Designing a nanobody against a bacterial galectin

Target, a bacterial galectin (possibly a single domain of it): MTTDINEPIKVKLIVGKGSIKIISLFWNNRVIPVESITYRWTTKKGIYPLFHFAVLSNGSVIEIHFNPVYLQWELDRIHMDG

Starting nanobody, numbered sequentially along the chain as the target is: QVQLVESGGGLAKPGGSLRLSCVATGTFYSINIAGWYRQAPGKDRELVAEINRRGTTNYADSVKGRFTISRDDAKNAVYLQMSDLKSEDTAVYYCNILVLEDEGGTPTIRRYWGQGTRVTVSS

All structures and binding effects described here were computed, and none should be taken as an experimental measurement.

1. Arg53Lys with Leu98Lys appeared strongly detrimental to predicted binding. In the starting baseline, the binder's Arg53 (CDR2) lay against target Asn28 and hydrogen-bonded to it, while Leu98 (CDR3) grazed target Thr3, Ile5, Trp27, Ile78 and Met80. The variant could not be placed reliably on the target. A charge beside that largely nonpolar patch may have been costly, but the two replacements were not separated.

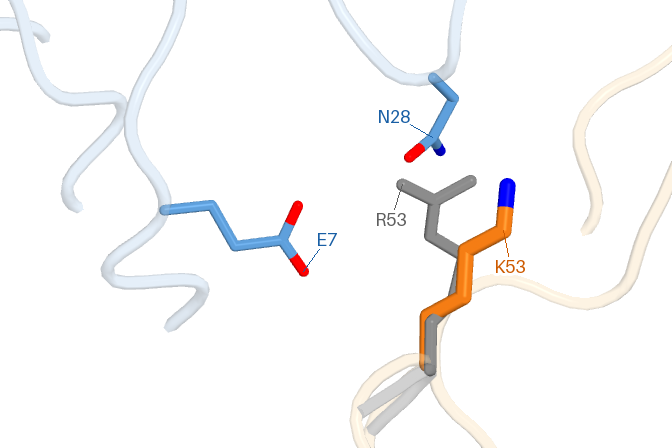
Arg53Lys, laid onto the earlier design's pose near target Glu7 and Asn28, with the old side chain in gray, the new one in orange and target residues in blue. The close-ups each come from a single predicted structure, whose polar contacts are dashed; the text counts only contacts that most of the models share.

2. Given Ser30Val and Leu98Phe, the binder was expected to bind much worse. Its Ser30 (CDR1) had only brushed target Asn28, and Leu98 had sat at the edge of the nonpolar patch. Valine removed a hydroxyl and phenylalanine added bulk. Either could explain why no dependable binding arrangement emerged.

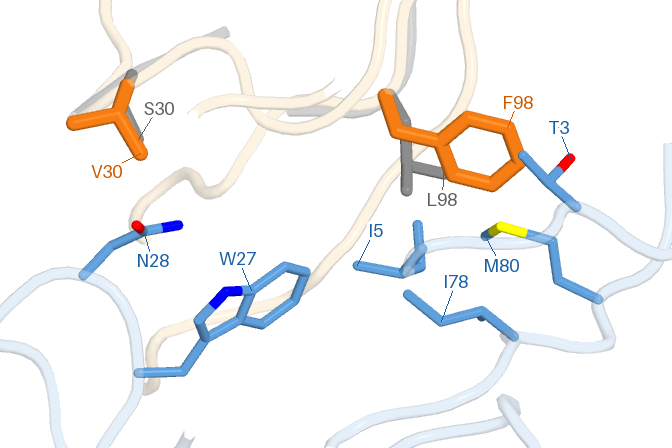
Leu98Phe and Ser30Val with target Thr3, Ile5, Trp27, Asn28, Ile78 and Met80.

3. Change: Leu98Ile. Predicted effect on the binder's hold: looser. The light contacts of leucine gave way to an uncertain pose. Isoleucine is equally large and similarly hydrophobic but branches nearer the backbone, so shape probably mattered at this binder position.

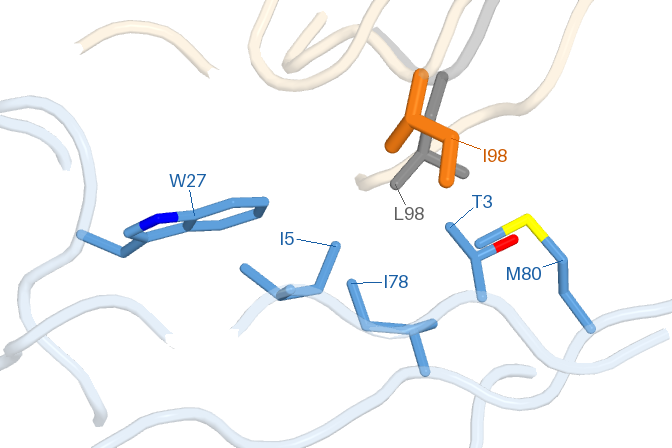
Leu98Ile with target Thr3, Ile5, Trp27, Ile78 and Met80.

4. Thr108Glu appeared detrimental to modelled binding. Like the threonine before it, this CDR3 glutamate rested against target Asn58 and hydrogen-bonded to it, and the binder's Leu98 gained packing on target Thr3. These contacts did not explain the decline, though a charge is costly to shield from water.

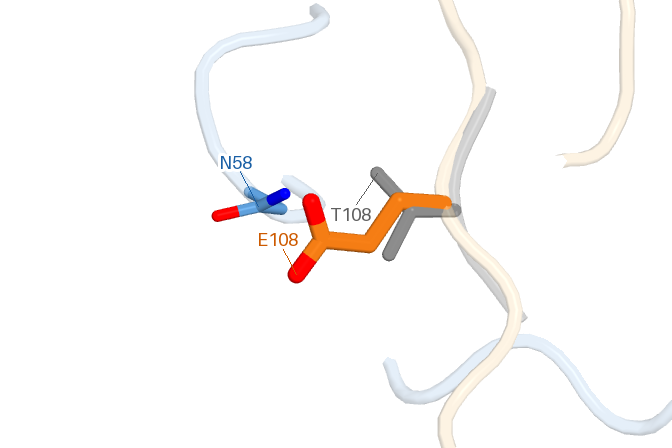
Thr108Glu beside target Asn58.

5. With Tyr29Val and Arg53Tyr, the binder was predicted to bind far worse. Its Tyr29 (CDR1) had lain against target Arg30, a favorable pairing of aromatic ring and cation, and Arg53 had bonded to target Asn28. The variant had no trustworthy pose, and neither replacement could be singled out.

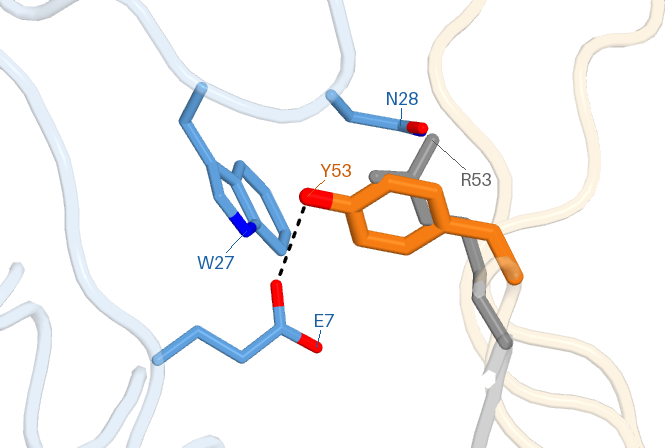
Arg53Tyr near target Glu7, Trp27 and Asn28.

6. Change: Arg110Tyr. Computed effect on the hold: much looser. This CDR3 arginine had made only glancing contact with target Asn58 and Met80, yet with tyrosine the binder's placement became uncertain. Such faint contacts did not account for the loss. Perhaps the position needed a flexible or positive side chain.

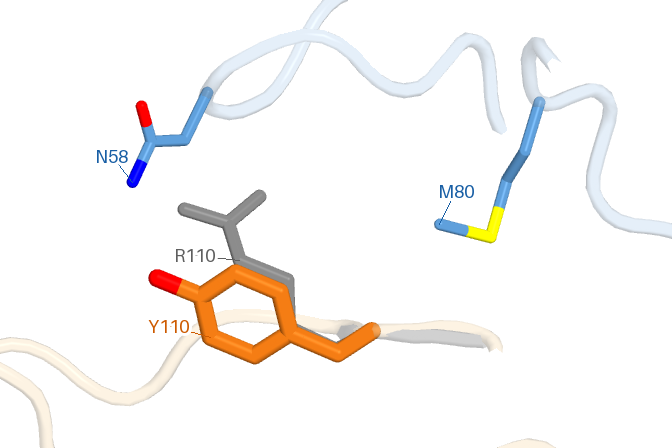
Arg110Tyr near target Asn58 and Met80.

7. Arg53Ile with Leu100Glu appeared very harmful to predicted binding. The binder's Leu100 (CDR3) had nestled against target Arg30 and Ile32. Glutamate might pair with an arginine but is a poor neighbor for isoleucine, and Ile53 had no side-chain group to bond with target Asn28. No reliable pose was found, and the cause could have been either replacement.

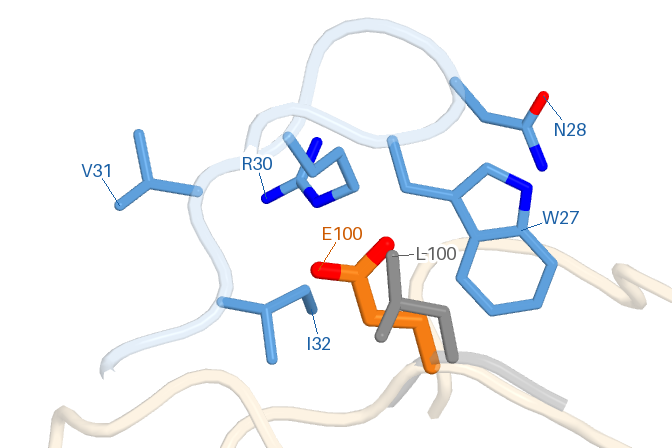
Leu100Glu with target Trp27, Asn28, Arg30, Val31 and Ile32.

8. If the binder carried Tyr29Phe and Leu100Pro, it was expected to bind much worse. Both original residues had leaned on target Arg30, and the variant could not be positioned with confidence. Phenylalanine kept the ring, whereas proline shortened the side chain and constrained the backbone. That made proline the likelier cause, though it was not tested alone.

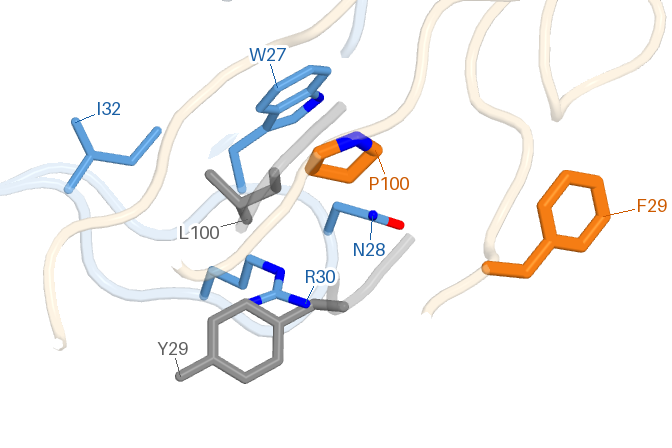
Leu100Pro and Tyr29Phe with target Trp27, Asn28, Arg30 and Ile32.

9. Change: Leu100Arg. Predicted effect on the hold: much looser. Leucine's contacts with target Arg30 and Ile32 gave way to an unresolved pose, this time through a single replacement. Repulsion from target Arg30 was plausible, but the glutamate and proline variants had also fared badly. A need for leucine's hydrophobic bulk would fit all three.

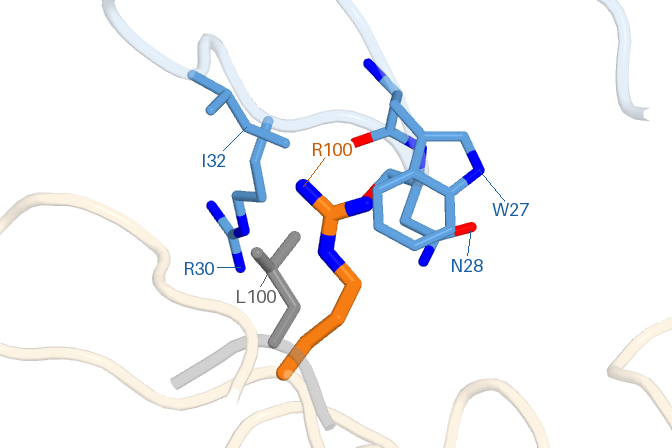
Leu100Arg, laid onto the earlier design's pose near target Trp27, Asn28, Arg30 and Ile32.

10. Asn32Lys appeared strongly detrimental to computed binding. The binder's Asn32 (CDR1) had rested on target Trp27, and with lysine no convincing complex formed in the model. A long, charged side chain may have fitted poorly where a compact, neutral amide had sat.

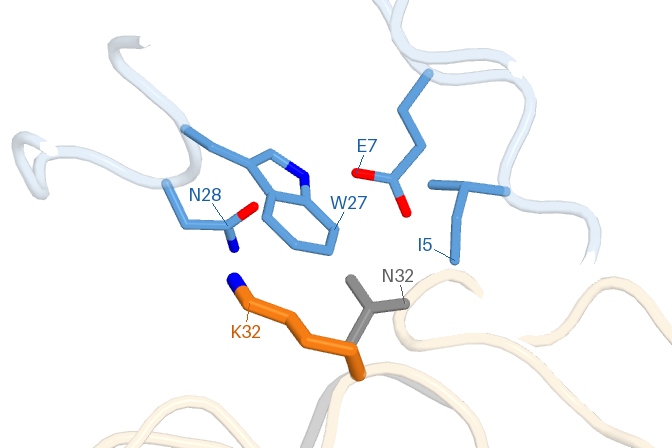
Asn32Lys with target Ile5, Glu7, Trp27 and Asn28.

11. Given Ile33Arg, the binder was predicted to bind far worse. Its Ile33 (CDR1) had covered target Thr3 and Ile5, and the arginine variant had no dependable pose. Arginine was probably too long or too strongly charged for this site. The starting design remained the baseline.

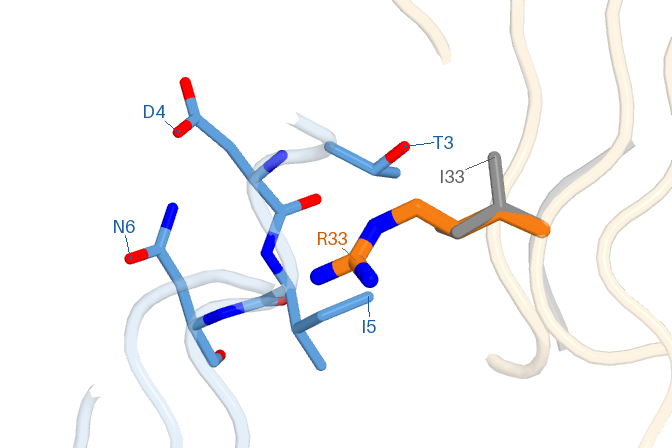
Ile33Arg, laid onto the earlier design's pose near target Thr3, Asp4, Ile5 and Asn6.

12. Change: Ile33His with Thr108Val. Predicted effect on the hold: much tighter. The binder's His33 kept the packing on target Thr3 and Ile5, while Val108 stayed against target Asn58 without threonine's hydrogen bond. New hydrogen bonds joined binder Ser30 to target Asn28 and binder Asn52 to the backbone of target Ile5. These may have outweighed the approach of binder Glu50 to the similarly charged target Asp4. This step could not divide the credit, and both replacements entered the baseline.

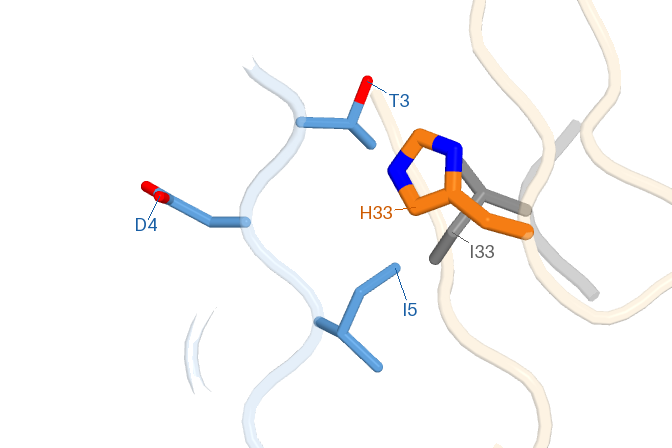
Ile33His with target Thr3, Asp4 and Ile5.

13. Asn96Gly appeared inconsequential for predicted binding. The asparagine, at the base of CDR3, had just reached target Met1 and Gly82, and glycine made no lasting contact. The side chain seemed to contribute little, and the baseline kept Asn96.

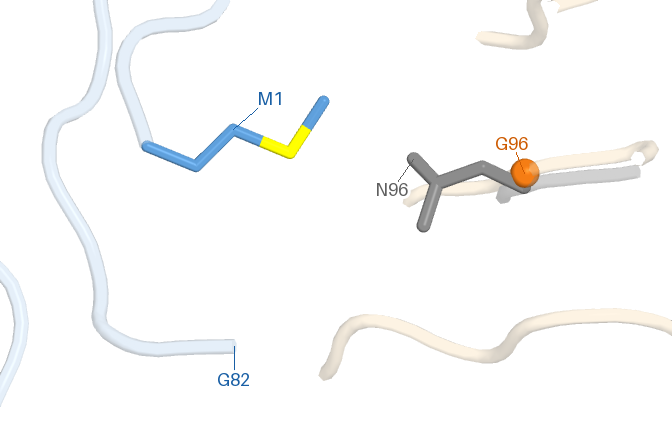
Asn96Gly near target Met1 and Gly82.

14. With Pro107Ala, the binder was expected to bind better. This CDR3 proline had pressed against target Arg30, whereas alanine formed a backbone-to-backbone hydrogen bond with target Val31. Proline lacks an amide hydrogen and restricts the chain, so removing it plausibly let the loop pair with the edge of the target strand. Binder Asn32 lost a hydrogen bond to target Asn28 and binder Leu100 lost its packing on target Ile32, but the net gain brought Ala107 into the baseline.

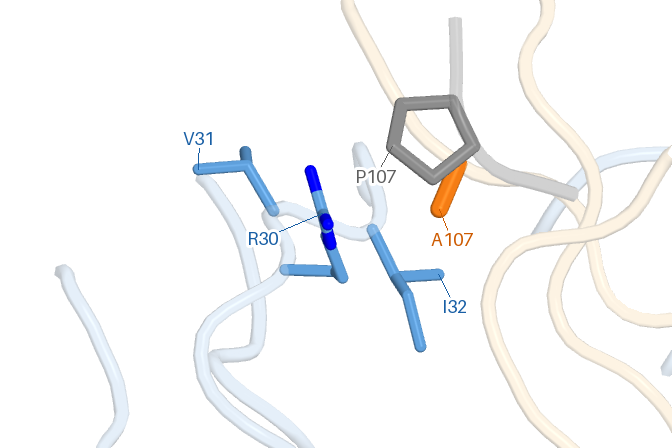
Pro107Ala with target Arg30, Val31 and Ile32.

15. Change: Arg110Lys. Modelled effect on the hold: neither tighter nor looser. Lysine skimmed target Asn58 and Met80 just as arginine had. Alongside the tyrosine result on an earlier baseline, this suggested that a flexible, positive side chain suited the position. Arg110 was retained.

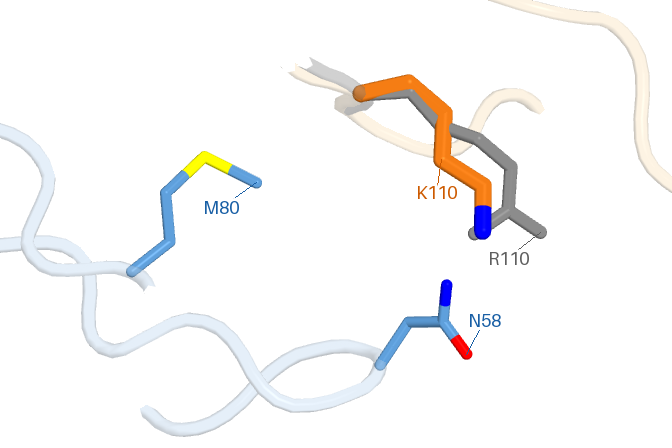
Arg110Lys near target Asn58 and Met80.

16. Asn32Tyr appeared strongly detrimental to predicted binding. Tyrosine kept the contact with target Trp27 and added packing and a hydrogen bond at target Asn28. The binder's Leu98, Leu100 and Ile109 also gained contacts with target Ile78, Ile32 and Met80, respectively. However, binder Ser30 lost its bond to target Asn28, and Ile109 left target Trp27. The large ring may have displaced more valuable interactions than it created.

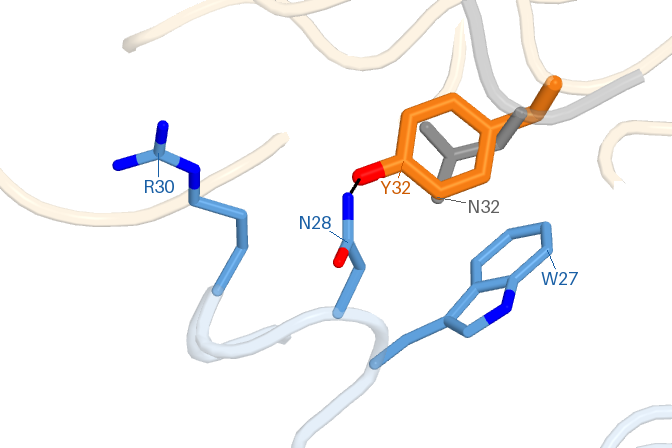
Asn32Tyr with target Trp27, Asn28 and Arg30.

17. Given Arg53Ser, the binder was predicted to bind better. In this baseline, its Arg53 made a salt bridge and a backbone hydrogen bond with target Glu7, and also packed and bonded with target Asn28. Serine kept the backbone bond and replaced the salt bridge with a side-chain hydrogen bond. It gave up target Asn28, which binder Asn32 now packed against and bonded to. The smaller residue may have made room for that exchange, and Ser53 joined the baseline.

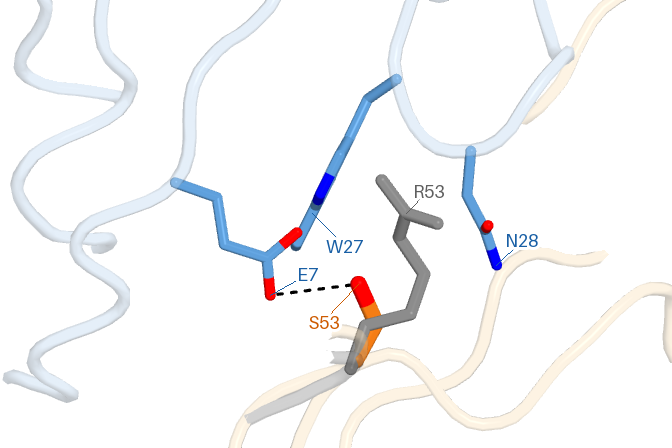
Arg53Ser with target Glu7, Trp27 and Asn28.

18. Change: Asn32Glu. Computed effect on the hold: looser. Glutamate preserved the packing on target Trp27 and Asn28 and the hydrogen bond to the latter, but brought a negative charge close to target Glu7. Repulsion probably contributed. Since lysine and tyrosine had also done poorly, this binder position seemed to favor a small, neutral side chain.

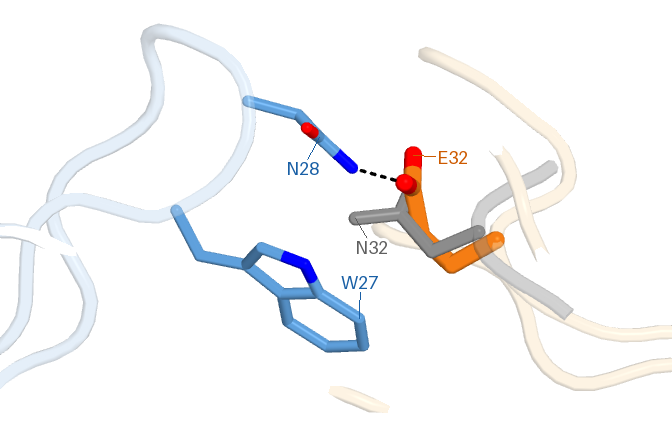
Asn32Glu beside target Trp27 and Asn28.

19. His33Ile appeared strongly detrimental to predicted binding. The restored isoleucine still packed on target Thr3 and Ile5, but backbone hydrogen bonds between binder Asn52 and target Ile5, and between binder Ser53 and target Glu7, disappeared. Asn52 bonded to target Glu7 instead, binder Ile109 gained target Met80, and binder Glu50 moved away from target Asp4, none of which compensated. This reversal isolated the value of histidine, which seemed to help seat CDR2 against the target. The baseline kept His33.

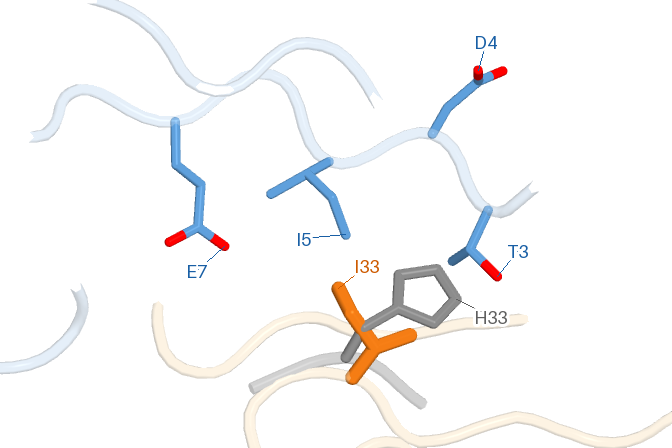
His33Ile with target Thr3, Asp4, Ile5 and Glu7.

The best design was the baseline from step 17, carrying Ile33His, Arg53Ser, Pro107Ala and Thr108Val. It was predicted to bind far better than the starting nanobody, with a confidently modelled interface.

Final sequence: QVQLVESGGGLAKPGGSLRLSCVATGTFYSINHAGWYRQAPGKDRELVAEINSRGTTNYADSVKGRFTISRDDAKNAVYLQMSDLKSEDTAVYYCNILVLEDEGGTAVIRRYWGQGTRVTVSS

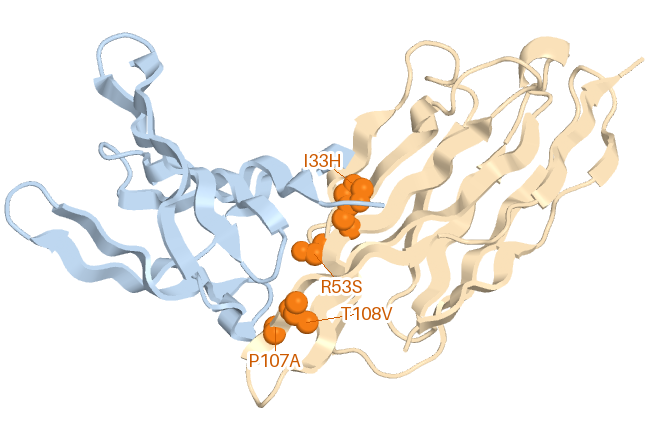
The whole final complex, with the target in pale blue, the binder in pale orange and the side chains that differ from the start as orange spheres.

The predictions favored a binder that combined hydrophobic packing with hydrogen bonds along the target's backbone. In CDR3, Ile109 covered target Trp27, Ile32, Ile62 and Ile78, while Arg111 and the framework residues Tyr37 and Trp113 gathered around target Met1, although none of these binder positions was varied. Leucine was preferred at binder positions 98 and 100, the latter facing target Trp27 and Arg30, with binder Tyr29 also against Arg30. Alanine at binder position 107 allowed backbone pairing with target Val31, and valine at 108 was compatible with target Asn58 without a hydrogen bond.

In the other loops, the predictions favored histidine at binder position 33 over target Thr3 and Ile5, a compact neutral amide at 32 beside target Trp27 and Asn28, and a small hydrogen-bonding residue at 53 facing target Glu7. Binder Ser30 and Asn52 supplied further hydrogen bonds. The models argued against long, bulky or charged side chains at binder position 32, arginine at 33 or 100, isoleucine at 33 or 98, proline at 107, glutamate at 108 and tyrosine at 110. Extra contacts alone did not ensure better predicted binding.